# Fitting an antibody to a DUF695 protein

Our target was a DUF695 domain-containing protein from Cryptosporangium: MADVAEHVVVARYRLAPGPSGTATNLANVYQLEEQLASAIETAGAGEFEQPQFGRDESGENELVLSAYGPDANRLFAAMEPALRSFPARPASVLLHYGAYDDPNAAEQLVRL

We began with this antibody Fv: VH: EVTLKESGPALVKPTQTLTLTCTFSGFSLSTSTMGAGWIRQPPGKALEWLANIRGPYHKHYNPSLKNRLTISKDTSKNQVVLTMTNMDPVDTATYYCARDRNGRYAVWGQGTMVTVSS VL: DIQMTQSPSSLSASVGDRVTITCLASEDIINLLAWYQQKPGKAPKLLIYAADLLQSGVPSRFSGSGSGTDYTLTISSLQPEDFATYYCQQSWSTVPTFGGGTKVEIK

Predicted complex (target, then binder):
Amino acid sequence: MADVAEHVVVARYRLAPGPSGTATNLANVYQLEEQLASAIETAGAGEFEQPQFGRDESGENELVLSAYGPDANRLFAAMEPALRSFPARPASVLLHYGAYDDPNAAEQLVRL
Amino acid sequence: EVTLKESGPALVKPTQTLTLTCTFSGFSLSTSTMGAGWIRQPPGKALEWLANIRGPYHKHYNPSLKNRLTISKDTSKNQVVLTMTNMDPVDTATYYCARDRNGRYAVWGQGTMVTVSS
Amino acid sequence: DIQMTQSPSSLSASVGDRVTITCLASEDIINLLAWYQQKPGKAPKLLIYAADLLQSGVPSRFSGSGSGTDYTLTISSLQPEDFATYYCQQSWSTVPTFGGGTKVEIK
């Protein structure tokens, strides 16, 4: 693999609470994963990392979607149609223009 | 079409380090978001999750096995490697690798039995 | 980490019986719960994921239900090939954990 530092694109979604709707939301998350992985692969833009679930700082359920590649702009361009079609809100995308652990890399925040 | 196969020693002495390899077929680790996990099962006992690797930089470990475990990908060989230090007879188990999709393990290797004894 | 308490630890049943197995999580896992079947000498087989979604190729007599901390696997009419050990597993946290298993034996 290339020894060049990779950029990172991180999408975050607030997931709606609700036990009766949770299974449908999970199926839609799995569909989004497939769409993102396919879009990134087709564009040759990088790699999509599997979704992470958790709680944000306020205790609300959160979905985190990450991808890595040589150019965060090209990554986001490939991901953007699927990311905007997924309805959970609030949602944002962080473009990180450098290595995952580089605190000095430039960043851009996009609200969906 | 994705298949996994575990390989490693069948017998390990106490205090030695165990190295297990999971080889993927029908799929490339270098071109996919797919991950792998390791699960073990002592004879007659329940499944115990050990570790996973889901992306280039995301690894997770069973906290009860503190600092004994290391997981890595070798994409040139299409393999995931688990290392477990300071083996003890209580670690005798069948060790499985499985494809990790969001903590969902739909594809498993057949398992490899590892016995730890003097 | 999240504790998964599975009950019963074993049960005896006859072909044709309705069987239910329960799984209790130590905290809300938002339906990120899978069920596996394991036969002696074999790797586990995924049956149900996301609490109630049936894995491809699994017979429809298997179903999952529940939410929050309480989940159930149901086999509507037990078949001879269903005598096995069943495990639940949560995937909400980054450290997946399994239940202790339920052995379903022929009566």

The site spanned a helical patch bearing L26, Y30 and E33, the stretch from E47 to R55, and nearby Y68. The heavy chain mainly met E33, E49, Q50 and Y68, while the light chain covered L26 and F53.

I'll prefix antibody residues with H: or L: and leave target residues bare, numbering each chain sequentially. All structures and binding outcomes here were computed, not measured. Each step was compared with the parent, the best design up to then.

## 1. H:R54H + H:G55L

The predicted effect of H:R54H + H:G55L on binding was neutral, so the parent stayed. In CDR-H2, histidine rested against Q50 as arginine had, and leucine, like glycine, only grazed E49. The added bulk apparently found little to grip.

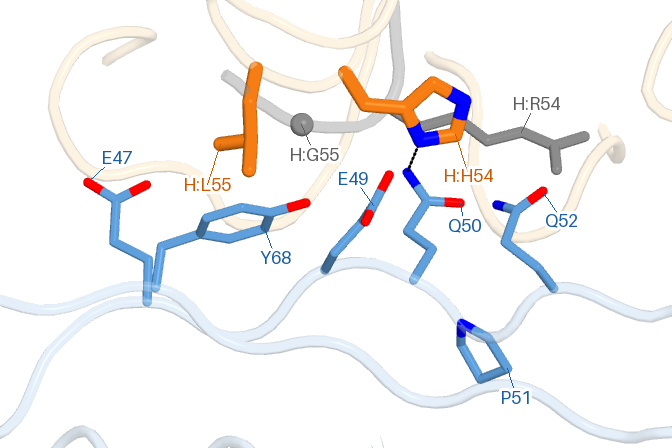
H:R54H + H:G55L near E49 and Q50, with old side chains gray, new ones orange and target residues blue. Only one of the repeated predictions is pictured each time, with dashes for its possible hydrogen bonds; only those that persist from model to model count as bonds in the text.

## 2. H:H58F + L:I30V + L:L32G

Here we modeled H:H58F + L:I30V + L:L32G, which appeared to impair binding severely and was dropped. No reliable pose emerged. In the parent, H:H58 hydrogen-bonded to E49, L:L32 lay against L26 and F53, and L:I30 made only glancing contact. Phenylalanine could not supply that bond, nor glycine that packing, so either loss may have mattered.

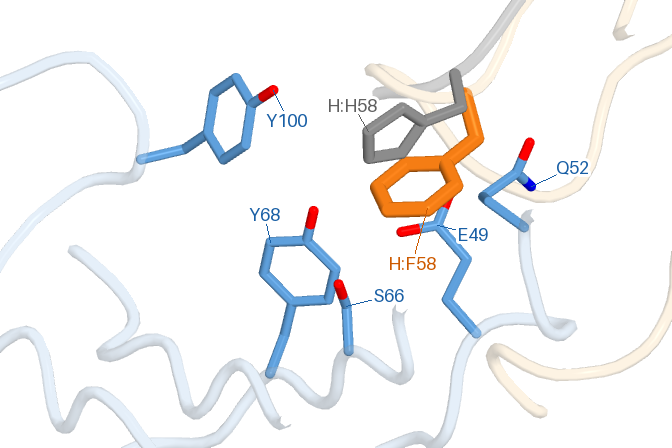
H:H58F overlaid on the parent's pose, near E49, Q52 and Y68.

## 3. H:N102K + L:N31L + L:W92M

The H:N102K + L:N31L + L:W92M variant was a far worse predicted binder than the parent, which we kept. H:N102 had hydrogen-bonded to E33, L:N31 had touched T22, and L:W92 had covered F53 through R55. All three contact points changed together, and with the variant's placement uncertain, I couldn't single one out.

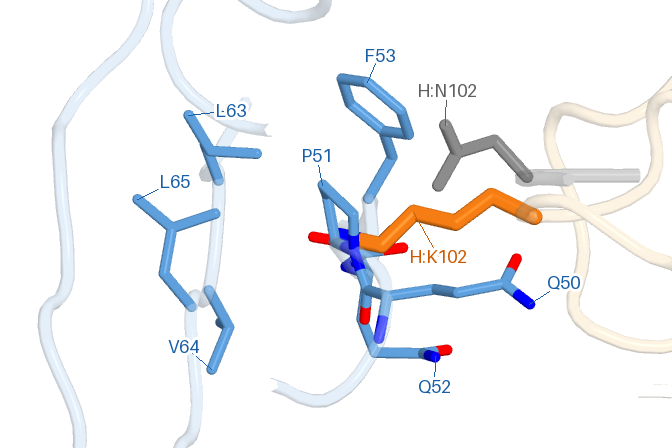
H:N102K overlaid on the parent's pose, near Q50, P51 and F53.

## 4. H:P56D + L:D28K + L:W92S

The computed effect of H:P56D + L:D28K + L:W92S was negative, and the parent stood. Without a trustworthy pose, our only clues were the old contacts. H:P56 had brushed E47 and L:D28 had brushed R55, so both replacements risked repulsion between like charges. Serine also lacked tryptophan's broad surface for covering F53.

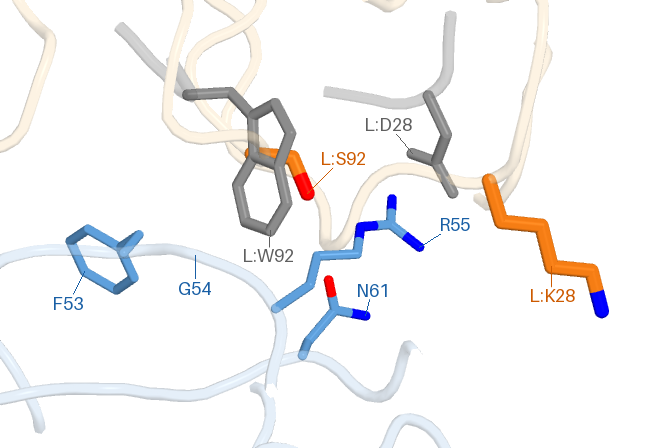
L:W92S + L:D28K near F53, G54 and R55.

## 5. H:P56K + H:G103Q + L:S93L

When modeled, H:P56K + H:G103Q + L:S93L appeared to enhance binding, and it became the parent. Where proline had skimmed E47 and Y68, lysine reached E6 and formed a salt bridge. The other two positions had lacked steady contacts; now leucine sat against G54 and glutamine grazed Q50. Elsewhere, L:E27 gained a salt bridge to R55. Charge pairing and extra packing plausibly shared the credit.

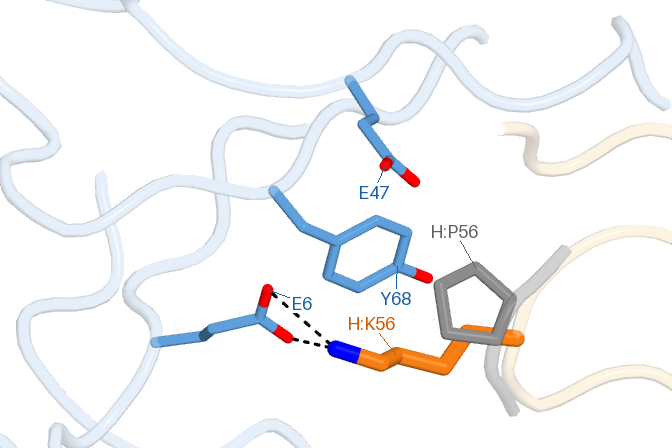
H:P56K with E6, E47 and Y68.

## 6. H:S32D + H:R54N + H:N102D

The H:S32D + H:R54N + H:N102D variant was a better predicted binder, and all three substitutions went forward. Serine had hardly met E47, whereas H:D32 packed against E47 and Y68 with hydrogen bonds to both. H:N54 bonded to Q50, replacing arginine's bond to the P51 backbone. H:D102 kept a backbone bond to Q50 and leaned on Y30, but lost the bond to E33.

Notice that both aspartates sat near glutamates. Perhaps the new contacts outweighed the repulsion.

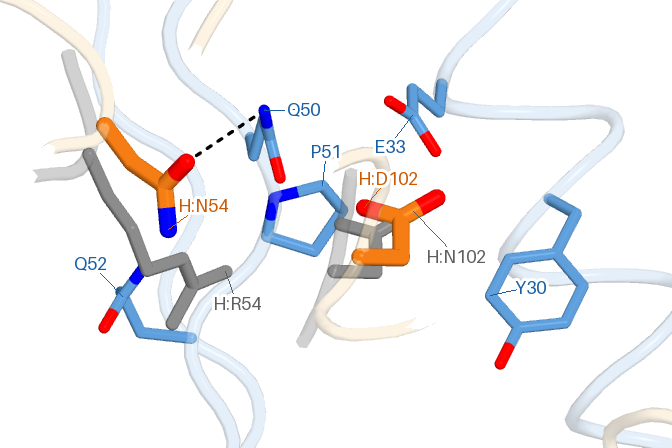
H:N102D + H:R54N near Y30, E33, Q50 and P51.

## 7. H:G55Y + H:R101N

The predicted effect of H:G55Y + H:R101N was strongly negative, so neither was kept. Tyrosine turned a faint contact into packing and hydrogen bonds along the E47 to E49 backbone. However, H:R101's salt bridges to E33 and E34 vanished, and H:Y57 came off Y68. Losing a positive charge beside that acidic helix may have cost more than tyrosine returned.

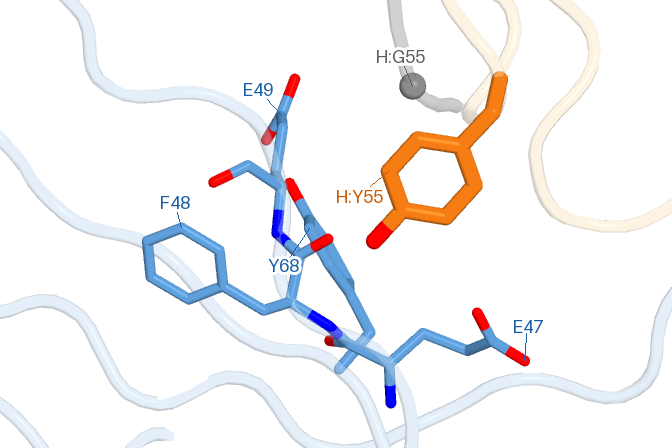
H:G55Y beside E47, F48 and E49.

## 8. H:T33D + H:H58K + H:D102H

We then modeled H:T33D + H:H58K + H:D102H, which appeared to weaken binding and was set aside. H:D33 lost threonine's light touch on F48. Yet H:K58 formed a salt bridge with E49, previously a hydrogen-bond partner, and H:H102 replaced the like-charge encounter at E33 with a hydrogen bond. These attractive-looking contacts did not explain the result.

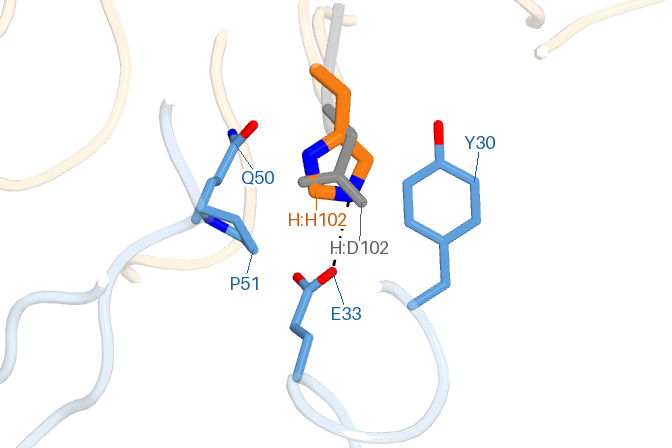
H:D102H among Y30, E33, Q50 and P51.

## 9. H:T31Y + L:L93T

The H:T31Y + L:L93T variant was predicted to bind worse than the parent, which remained. Tyrosine met E47 more fully than threonine had, but L:T93 lost leucine's contact with G54. Serine had also made no steady contact there, suggesting that this position needed leucine's longer reach.

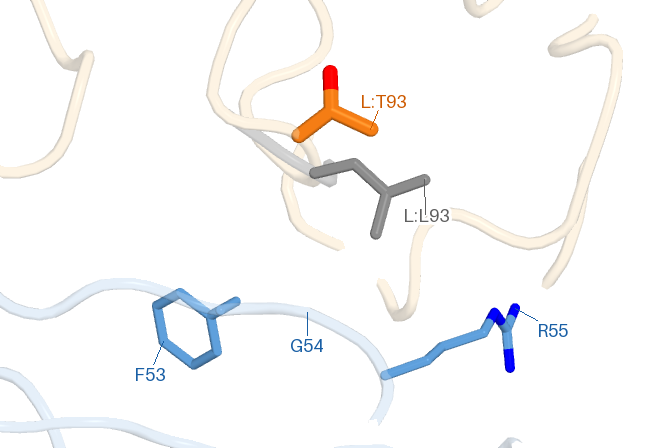
L:L93T near F53, G54 and R55.

## 10. H:D32E + H:M34L

The computed effect of H:D32E + H:M34L was neutral, leaving the parent in place. Glutamate gave up aspartate's bonds and packing, merely brushing E47. H:L34 just reached Q50, where methionine had no steady contact, and H:H60 gained a hydrogen bond to Q52. Gains and losses may have canceled.

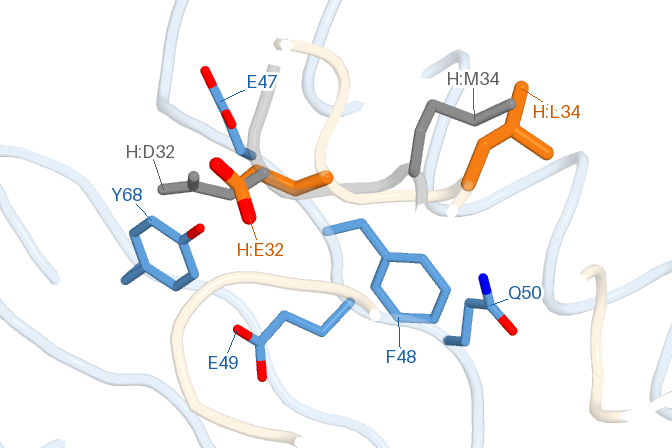
H:D32E + H:M34L near E47, Q50 and Y68.

## 11. H:D32N + L:L32Y + L:A50L

In the model, H:D32N + L:L32Y + L:A50L appeared to impair binding badly, and it was discarded. The variant could not be placed with confidence. L:L32 and L:A50 had both nestled against L26, so enlarging them together may have crowded that patch. Whether asparagine preserved H:D32's contacts with E47 and Y68 was unknown.

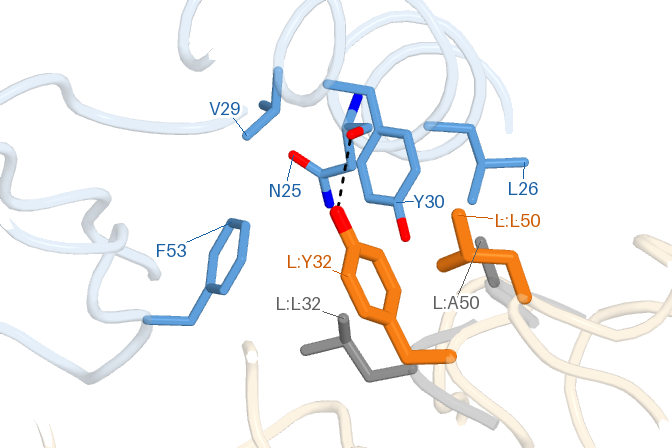
L:L32Y + L:A50L around L26, Y30 and F53.

## 12. H:D100Q + H:D102L + L:A50G

The H:D100Q + H:D102L + L:A50G variant was a poorer predicted binder and went no further. Both heavy-chain positions kept their backbone bonds to Q50, and leucine extended the packing from Y30 to P51 and F53. Glycine, lacking alanine's methyl group, loosened the contact with L26. That loss was a possible cause, though removing the aspartates could also have contributed.

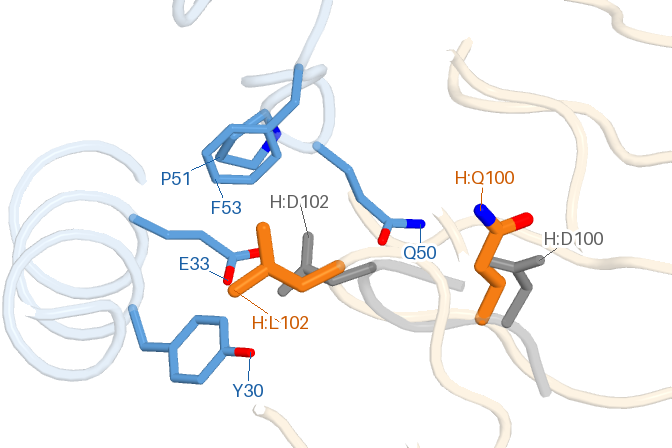
H:D102L + H:D100Q near Y30, Q50, P51 and F53.

## 13. H:D32V + L:W92L

The predicted effect of H:D32V + L:W92L was positive, giving us a new parent. Valine gave up aspartate's hydrogen bonds but lay against E47, E49 and Y68 without bringing negative charge. Leucine kept only F53 from tryptophan's wider footprint. Meanwhile, H:Q103 gained hydrogen bonds to Y30 and the P51 backbone, and H:D102 a backbone bond to Y30. My reading was less repulsion and a better-seated CDR-H3.

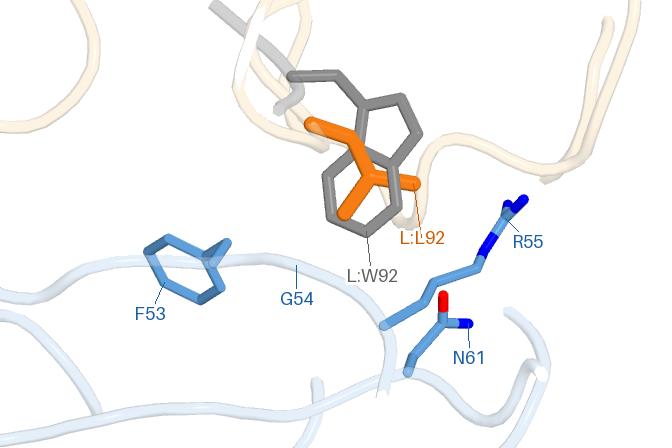
L:W92L with F53, G54, R55 and N61.

## 14. H:H58T + H:D102T + L:I30Y

Here we modeled H:H58T + H:D102T + L:I30Y, which appeared to weaken binding sharply, so the parent stayed. Tyrosine added T22 packing and a hydrogen bond to isoleucine's partner N61, and H:T102 bonded to E33 where aspartate had faced a like charge. But H:T58, though still bonded to E49, lost histidine's packing, and H:Q103 let go of Y30, P51 and F53. Those losses probably dominated.

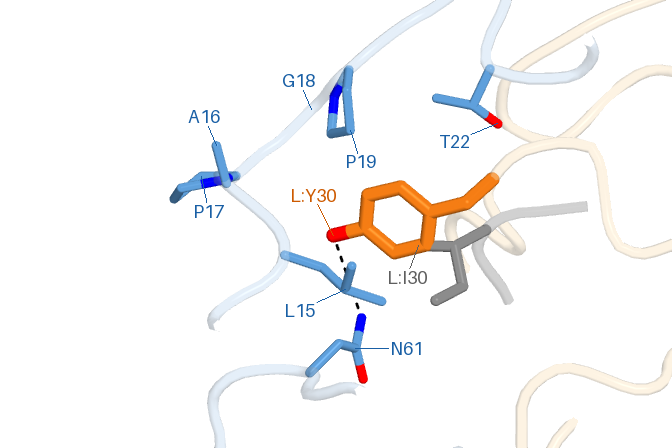
L:I30Y near P17, T22 and N61.

## 15. H:Y57D + H:D102K + L:L92F

The H:Y57D + H:D102K + L:L92F variant was a much worse predicted binder and was rejected. H:D57 lost tyrosine's packing against Y68 and Y100. H:K102 held the backbone bond to Q50 but left Y30 and formed no salt bridge with E33. Phenylalanine reached beyond F53 to G54 and R55, apparently too little to make up for the lost contacts with the target's tyrosines.

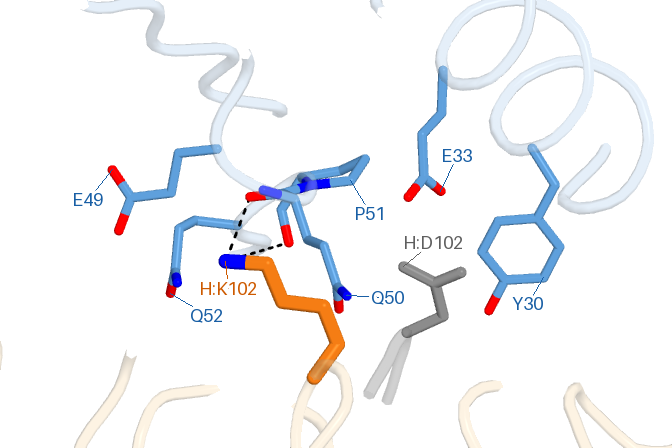
H:D102K near Y30, E33 and Q50.

## 16. H:T33Q + L:N31D

The computed effect of H:T33Q + L:N31D was neutral, and the parent was retained. Glutamine, like threonine, only skimmed the surface around F48 and Q50. L:D31 rested on T22, whereas asparagine had grazed L26. Both positions seemed peripheral in this parent.

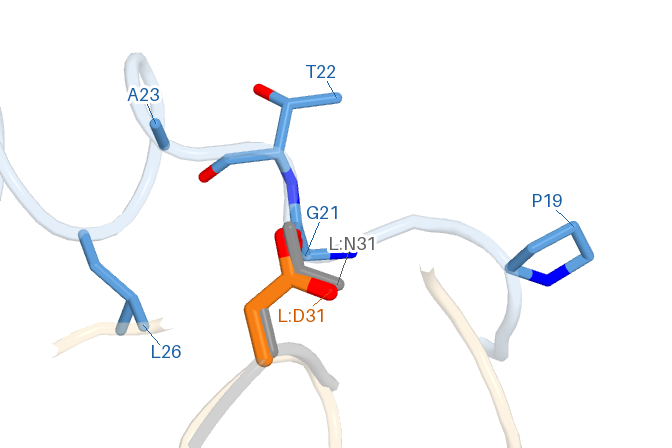
L:N31D near T22 and L26.

## What the predictions favored

The best design came from step 13: VH: EVTLKESGPALVKPTQTLTLTCTFSGFSLSTVTMGAGWIRQPPGKALEWLANINGKYHKHYNPSLKNRLTISKDTSKNQVVLTMTNMDPVDTATYYCARDRDQRYAVWGQGTMVTVSS VL: DIQMTQSPSSLSASVGDRVTITCLASEDIINLLAWYQQKPGKAPKLLIYAADLLQSGVPSRFSGSGSGTDYTLTISSLQPEDFATYYCQQSLLTVPTFGGGTKVEIK

It carried H:S32V + H:R54N + H:P56K + H:N102D + H:G103Q + L:W92L + L:S93L. It had a confidently modeled interface and was predicted to bind far better than the starting antibody.

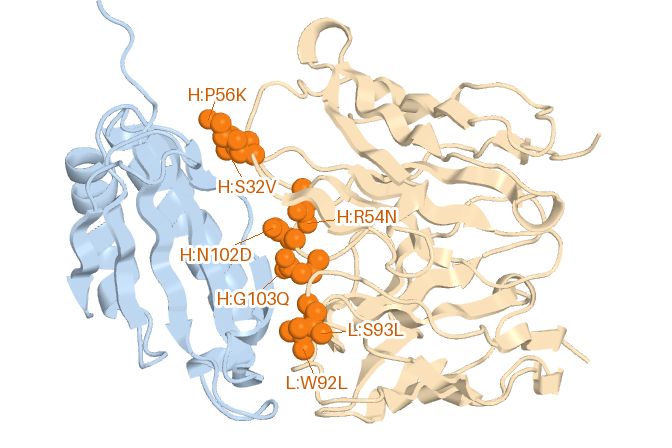
The final complex, with the target pale blue, the antibody pale orange and side chains that differ from the start as orange spheres.

So what did this target want? Substitutions always came in groups, so take these preferences as inferences. Around the acidic residues and Y68, the predictions favored a compact, uncharged H:V32, a positive H:K56 reaching E6, an aromatic H:Y57, and H:H58 both bonding to and packing against E49.

At the center, they favored a small amide, H:N54, beside Q50, backbone bonds to Q50 from H:D100 and H:D102, and the longer amide H:Q103 linking Y30 and P51. On the light chain, they favored aliphatic L:L32, L:L92 and L:L93 around F53 and G54, a small L:A50 against L26, and an acidic L:E27 opposite R55.

They argued against stripping or enlarging the side chains over L26, and against giving up H:Y57, H:H58 or the positive H:R101. They also argued against judging by charge alone: H:D102 looked awkward beside E33, yet every variant that replaced that aspartate was predicted to bind worse.